A leucine projecting from a helix marked the centre of the site on the target, an endonuclease domain-containing protein from Pseudonocardia. The binder was a nanobody of 118 residues.

Target sequence: MRTRGWCAGSAALRAGGLSDGLVLGEPFGPWEIDLAYPAVRLAIEVDGWAWHSDTTRFRNDRRKGNALVASGWMLLRFTWHDITERPLACVAEVRHALHRAA

Starting binder sequence: EVQLVESGGGLVQPGGSLRLSCAASDYISDKYVVGWYRQAPGKGREFVAAIFDTDNTLYADSVKGRFTISRDNSKNTVYLQMNSLRAEDTAVYYCAAVSYEPPRTEYWGQGTQVTVSS

Modelled complex:
């Protein structure tokens, strides 16, 4: 389990009534998905850093995102700021994505 | 369109309590997530608390244990009970409603001032 924004993100999703099927750190190839609903292939990634702060991490995150989409996952990306400062909108977006994926 | 009107702000001493109300012009309980944000002078707007259509709640760490969000669907009103108030709670408090269904629509009240001062 990572100590970044997915702890705050999982709290927001659970508070929004979206706990069913939620998995933290779902394995996906050499990576882990921050927050996932595997049954419907919805992945949620939370950026803990500005993506320019680590070139290697930026390239690896891009590869993960491309691999997820290529494998048929729906992918949502939020920043730490989004999760902590605008959680209402984040939860609403995830709820909508879950309805579409079902 | 939903109109939101906040009330209940005022001046209170440290350690005191206030209850804010957010009255909505239209039924909101199953269509919107509703919450409170606050903005202190010279700072950005920050999240305070939210209540969801399931009655589950979410709080910012800075207010957890001191503030309680609730609602009364018969009055189409959301409340923020603020206890153990501190000087750093001084801000304009805004009620916001965000639609669950697209288009993602955000409605905001005009704000109510809370001042915590000796």
């Amino acid at each position: 389990m990572r100590t970044r924004g997915w702890c705050a993100g999982s709290a927001a999703l659970r508070a929004g009534g979206l706990s069913d099927g939620l998995v933290l750190g779902e394995p996906f190839g050499p990576w882990e998905i921050d927050l996932a609903y595997p049954a419907v292939r919805l992945a949620i990634e939370v950026d803990g850093w500005a993506w320019h702060s680590d070139t290697t991490r930026f390239r690896n995150d891009r590869r993960k995102g491309n691999a997820l989409v290529a494998s048929g996952w729906m992918l949502l990306r939020f920043t730490w700021h989004d999760i902590t400062e605008r959680p209402l909108a984040c939860v609403a977006e995830v709820r909508h994505a879950l309805h579409r994926a079902a | 369109e939903v109109q939101l009107v906040e009330s209940g702000g005022g001046l209170v001493q440290p350690g005191g309590s206030l209850r804010l109300s957010c009255a909505a012009s239209d039924y909101i309980s199953d269509k919107y997530v509703v919450g409170w944000y606050r903005q202190a002078p010279g700072k950005g707007r920050e999240f305070v608390a939210a209540i969801f259509d399931t009655d589950n709640t979410l709080y910012a760490d800075s207010v957890k244990g001191r503030f309680t969000i609730s609602r009364d669907n018969s009055k189409n009103t959301v409340y923020l009970q603020m206890n153990s108030l501190r000087a750093e709670d001084t801000a304009v408090y805004y009620c916001a409603a965000v639609s669950y269904e697209p288009p993602r629509t955000e409605y905001w009240g005009q704000g109510t001032q809370v001042t915590v001062s000796s």

That leucine, L88, lay among the binder's V33, Y37, F47, A50 and V98. CDR2 reached toward the target's A15 and G16, while CDR3 followed the target helix out to H96. Numbering is sequential along each chain, not by an antibody scheme. All structures and binding effects here came from computation, not measurement.

## Position 50

The first variant changed A to K at position 50 in CDR2, where the alanine rested against the target's L88. According to the prediction, this made the binder far worse at holding the target, so the starting sequence remained the working design. No reliable pose emerged. A long, charged side chain probably could not fit beside the leucine.

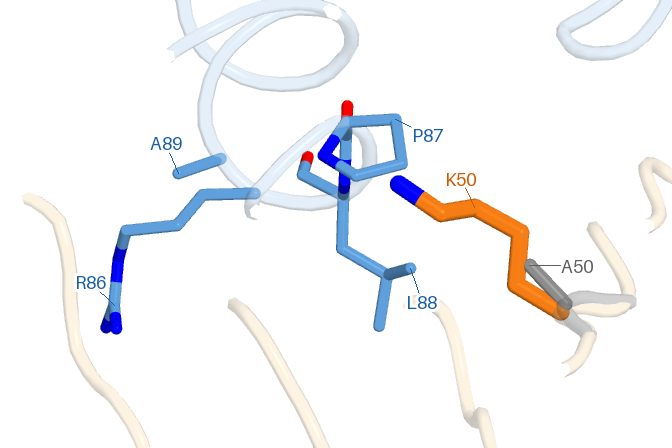
A to K at position 50, laid onto the earlier pose, with the old side chain gray, the new one orange and target residues R86 to A89 blue. Throughout, dashed lines are the polar contacts of just the one model drawn; the text follows the consensus of the predictions, so the two can differ.

## Alanine at 56

The binder's N56, in CDR2, touched the target's A15 and hydrogen-bonded to its backbone. The change was N to A at position 56, and the predicted effect was a looser hold. The variant had no dependable pose and was dropped. Alanine cannot make that side-chain hydrogen bond, but this alone did not establish the cause.

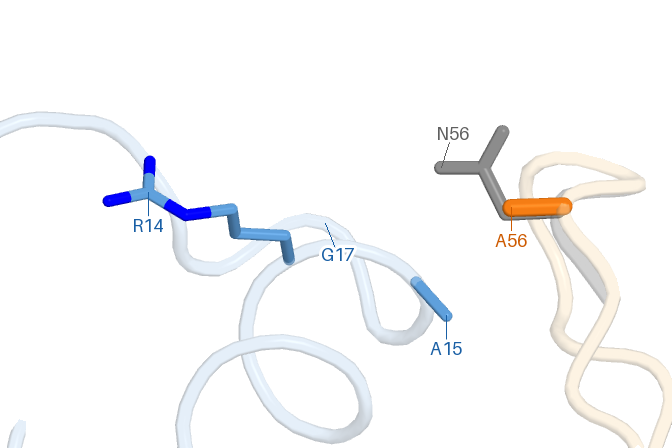
N to A at position 56, beside target residues R14, A15 and G17.

## Arginine at 100

Y to R at position 100 replaced a CDR3 ring that lay against the target's A92 and R95. The change was predicted to hurt binding badly and was discarded. The complex could not be modelled with confidence. Lost ring packing was a plausible cause, perhaps compounded by a positive charge near the target's R95.

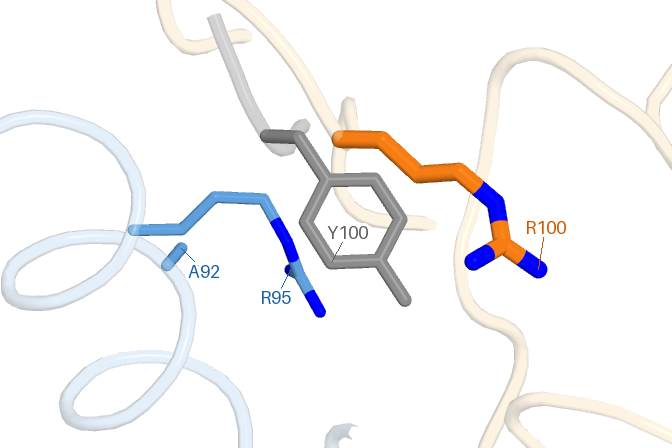
Y to R at position 100, with target residues A92 and R95.

## Positions 58 and 100

This variant combined L to T at position 58 with Y to Q at position 100. The CDR2 leucine had touched the target's A12, A15 and P87, and the tyrosine its A92 and R95. Together the mutations greatly weakened predicted binding, and neither was kept. There was no trustworthy pose. Both traded nonpolar surface for smaller polar groups, but their effects could not be separated.

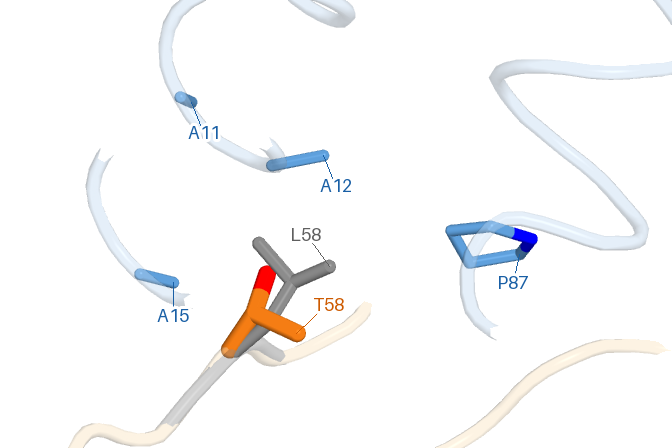
L to T at position 58, laid onto the earlier pose near target residues A11, A12, A15 and P87.

## Arginine at 56

N to R at position 56 replaced the amide bonded to the backbone of the target's A15. The prediction flagged it as probably indistinguishable from the working design, which stayed unchanged. Arginine leaned on the target's A15 without the hydrogen bond, suggesting that the bond was replaceable.

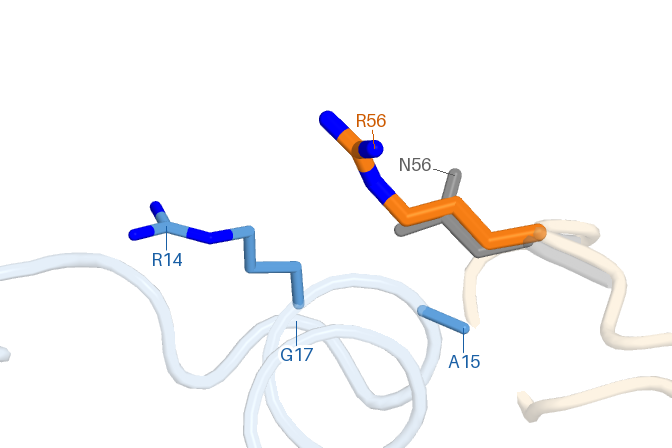
N to R at position 56, with target residues R14, A15 and G17.

## Histidine at 100

Y to H at position 100 put a smaller, more polar ring where tyrosine had met the target's A92 and R95. According to the prediction, the binder became worse at holding the target, and tyrosine stayed. No firm pose was found. With the earlier replacements, this suggested that the helix surface suited tyrosine's broad aromatic face.

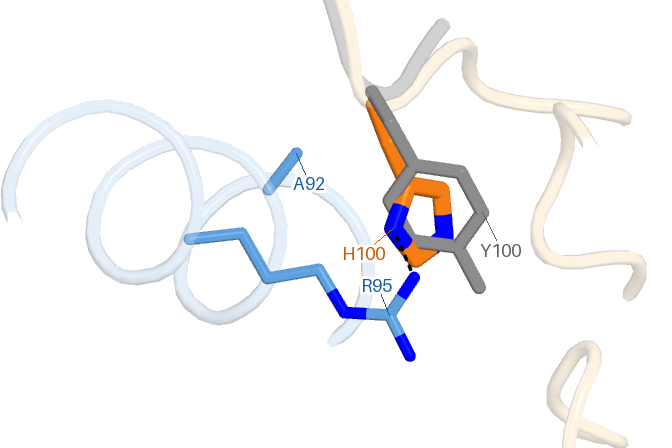
Y to H at position 100, beside target residues A92 and R95.

## Position 35

The binder's G35, in CDR1, only grazed the target's L88. The change was G to A at position 35, and the computed hold was far looser. The variant gave no reliable pose and was set aside. Glycine probably left room for the leucine, in a space too tight for even an added methyl group.

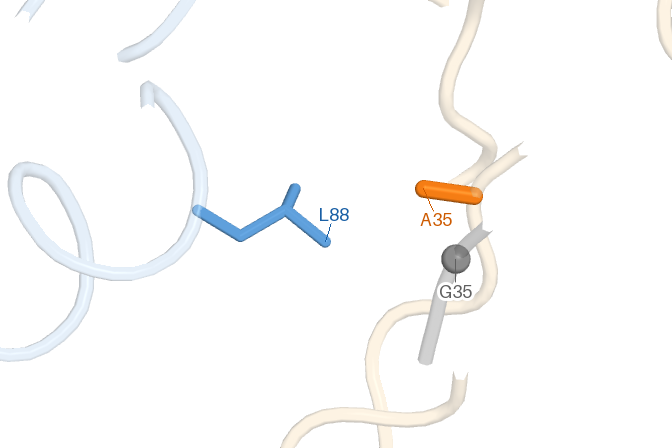
G to A at position 35, next to the target's L88.

## Phenylalanine at 104

R to F at position 104 replaced a CDR3 arginine that touched the target's A92. The change was predicted to help binding and entered the working design. Phenylalanine kept that contact and also reached the target's E93 and H96. Its flat ring probably covered the helix better than flexible arginine, with the target's small A92 allowing a close approach.

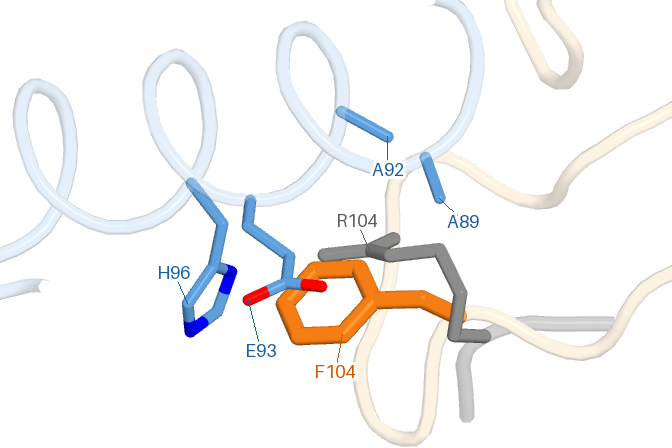
R to F at position 104, with target residues A89, A92, E93 and H96.

## Positions 33 and 52

V to L at position 33 came with F to G at position 52. The CDR1 valine had touched the target's L88, and the CDR2 phenylalanine its A15, G16 and V91. The pair left predicted binding essentially unchanged and was not adopted. The new leucine reached the target's L88 and V91, while glycine made no lasting contact. The binder's N56 left the target's A15 and bonded to the backbone of G16 instead. These adjustments may have offset the missing ring.

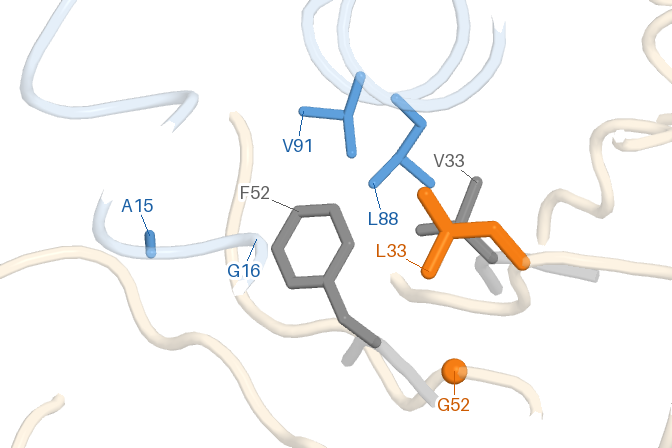
V to L at position 33 and F to G at position 52, with target residues A15, G16, L88 and V91.

## Aspartate at 106

E to D at position 106 shortened the CDR3 side chain that formed a salt bridge with the target's R86. It was flagged as probably no different from the working design in modelled binding, and glutamate stayed. Aspartate made the same bridge, so either length apparently sufficed.

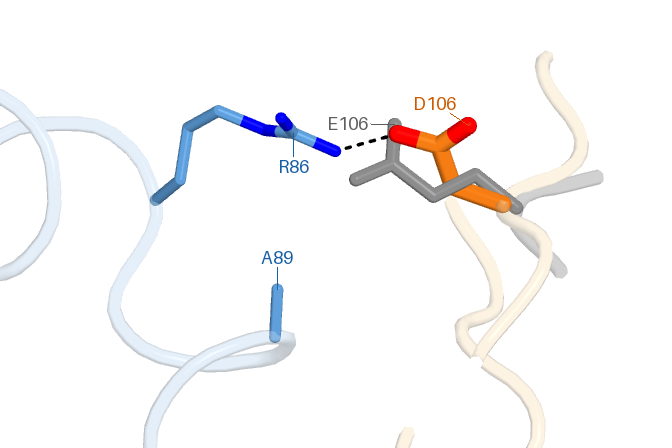
E to D at position 106, near target residues R86 and A89.

## Aspartate at 104

F to D at position 104 removed the ring lying across the target's A92, E93 and H96. According to the prediction, this made the binder worse at holding the target, so phenylalanine was retained. Aspartate only brushed the target's E93 and H96, and the binder's L58 lost contact with the target's A15. Reduced packing and repulsion from the target's E93 were likely contributors.

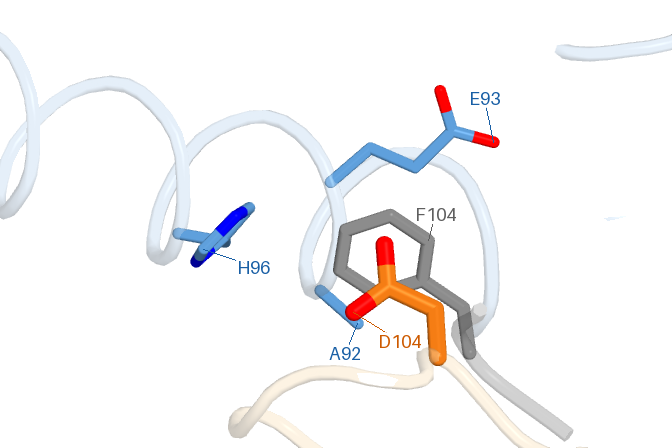
F to D at position 104, with target residues A92, E93 and H96.

## Lysine at 106

The change was E to K at position 106, reversing the charge paired with the target's R86. The predicted hold was neither tighter nor looser, and the working design kept glutamate. Lysine found no stable partner, while the binder's Y37 gained a hydrogen bond to the backbone of the target's E85. Either the salt bridge contributed little, as exposed ones often do, or the new bond may have compensated.

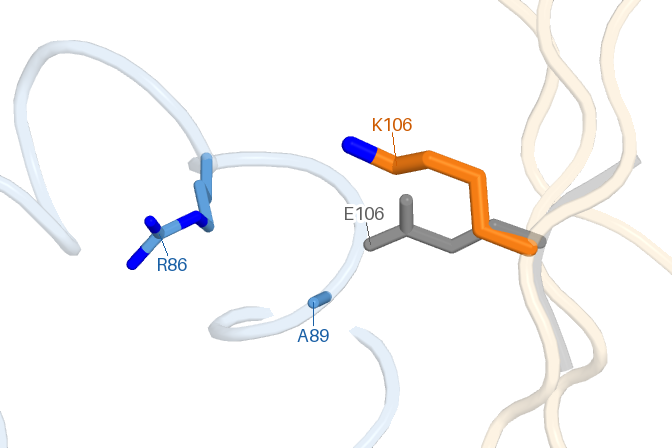
E to K at position 106, near target residues R86 and A89.

## Glycine at 56

N to G at position 56 removed the side chain that touched and hydrogen-bonded to the target's A15. The change helped predicted binding and was carried forward alongside F104. Glycine scarcely met the target's A15, but the binder's Y37 bonded to the backbone of the target's E85, and the backbone of the binder's F47 also bonded to E85. Glycine's flexibility may have let the framework settle closer, which would explain why alanine brought no such benefit.

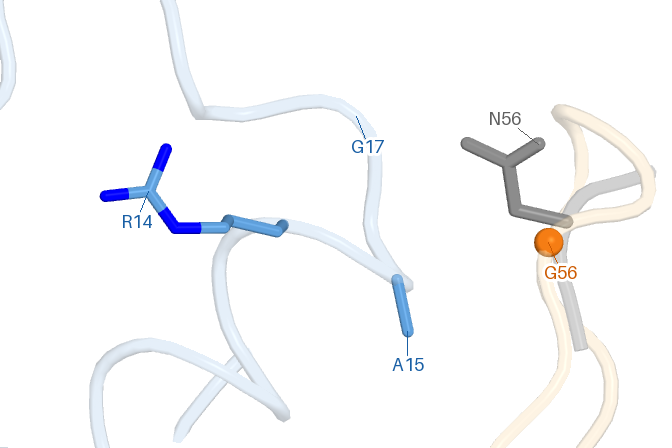
N to G at position 56, beside target residues R14, A15 and G17.

## Positions 33 and 54

This variant paired V to A at position 33 with T to G at position 54. Valine had rested on the target's L88, while the CDR2 threonine skimmed its A15, G16 and G17. The pair strengthened predicted binding, and both joined the working design. Alanine still touched the target's L88, and glycine had no persistent contact. The contacts did not explain the gain, and neither mutation was tested alone.

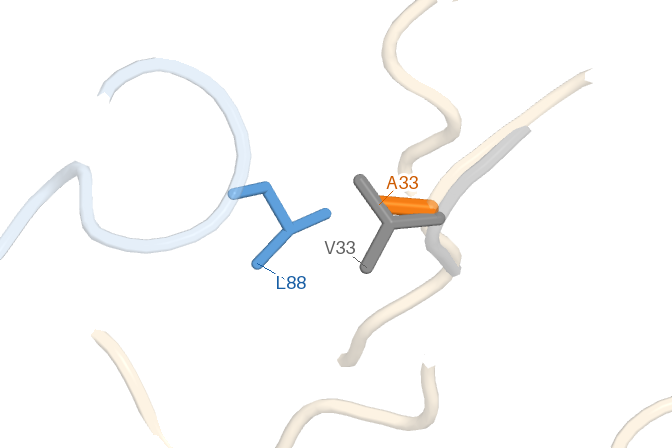
V to A at position 33, against the target's L88.

## Tyrosine at 104

F to Y at position 104 added a hydroxyl to the ring covering the target's A92, E93 and H96. The prediction flagged it as probably level with the working design, so phenylalanine stayed. Tyrosine touched the same residues, suggesting that the ring mattered and the hydroxyl added little.

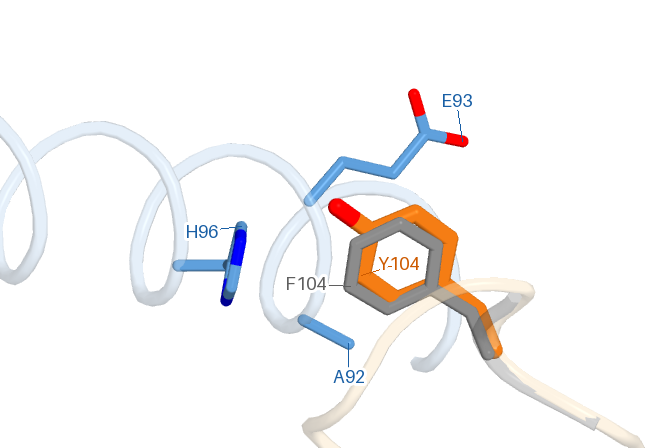
F to Y at position 104, with target residues A92, E93 and H96.

## Positions 35 and 56

G to F at position 35 and G to Y at position 56 replaced glycines that lightly touched the target's L88 and A15, respectively. According to the prediction, the binder became far worse at holding the target, and both mutations were dropped. No credible pose remained. Crowding of the target's L88 would fit the earlier alanine result at 35, though the tyrosine may also have contributed.

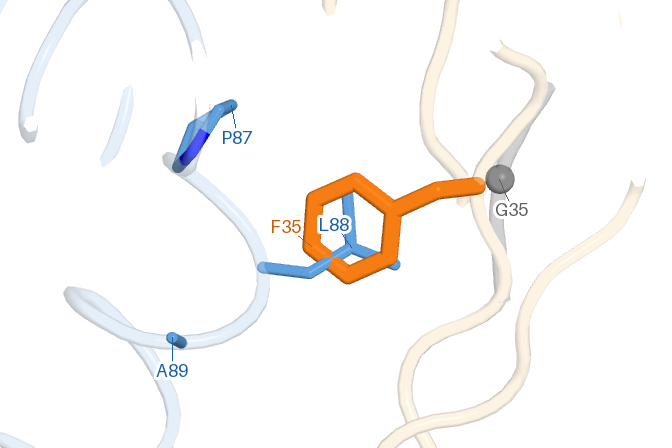
G to F at position 35, laid onto the earlier pose beside target residues P87, L88 and A89.

## Positions 52 and 56

The changes were F to T at position 52 and G to L at position 56. Phenylalanine had covered the target's A15, G16 and V91, while glycine just reached its A15. The predicted hold was far looser, and the variant was rejected. Threonine touched only the target's G16, and leucine lay across its A15, G16 and G17. The binder's V98 gained contact with the target's A92, but its Y37 and F47 lost their hydrogen bonds to the target's E85, and F47 its packing there. The reshaped CDR2 may have shifted the framework away, though neither mutation could be blamed alone.

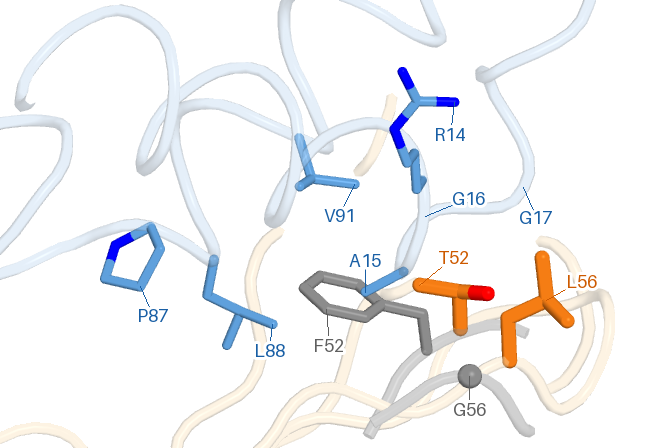
F to T at position 52 and G to L at position 56, with target residues R14 to G17, P87, L88 and V91.

## The resulting design

The best design carried R to F at position 104, N to G at position 56, V to A at position 33 and T to G at position 54. It was predicted to bind far better than the start, with a confidently modelled interface.

Final binder sequence: EVQLVESGGGLVQPGGSLRLSCAASDYISDKYAVGWYRQAPGKGREFVAAIFDGDGTLYADSVKGRFTISRDNSKNTVYLQMNSLRAEDTAVYYCAAVSYEPPFTEYWGQGTQVTVSS

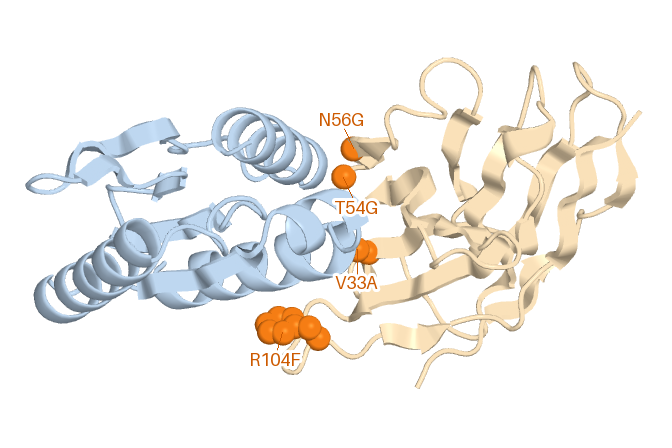
The final complex, with the target pale blue, the binder pale orange and side chains that differ from the start as orange spheres.

The predictions favored a nonpolar pocket for the target's L88, lined by the binder's A33, F47, A50 and V98, with glycine at 35. Along the target helix from A92 to H96, they favored tyrosine at binder position 100 and phenylalanine or tyrosine at 104.

In CDR2, the preferred arrangement had F52 and L58 against the target's A15 region, glycine at 56, and glycine at 54 together with A33. The framework's Y37 and F47 hydrogen-bonded to the target's E85. The binder's E106 tolerated losing its salt bridge, while the bridge from its D53 to the target's R95 went untested.

The predictions argued against enlarging binder position 35, placing lysine at 50, alanine at 56 or aspartate at 104, and giving up Y100 for arginine or histidine. Shrinking F52 was tolerated as glycine alongside leucine at 33, but fared badly as threonine alongside leucine at 56.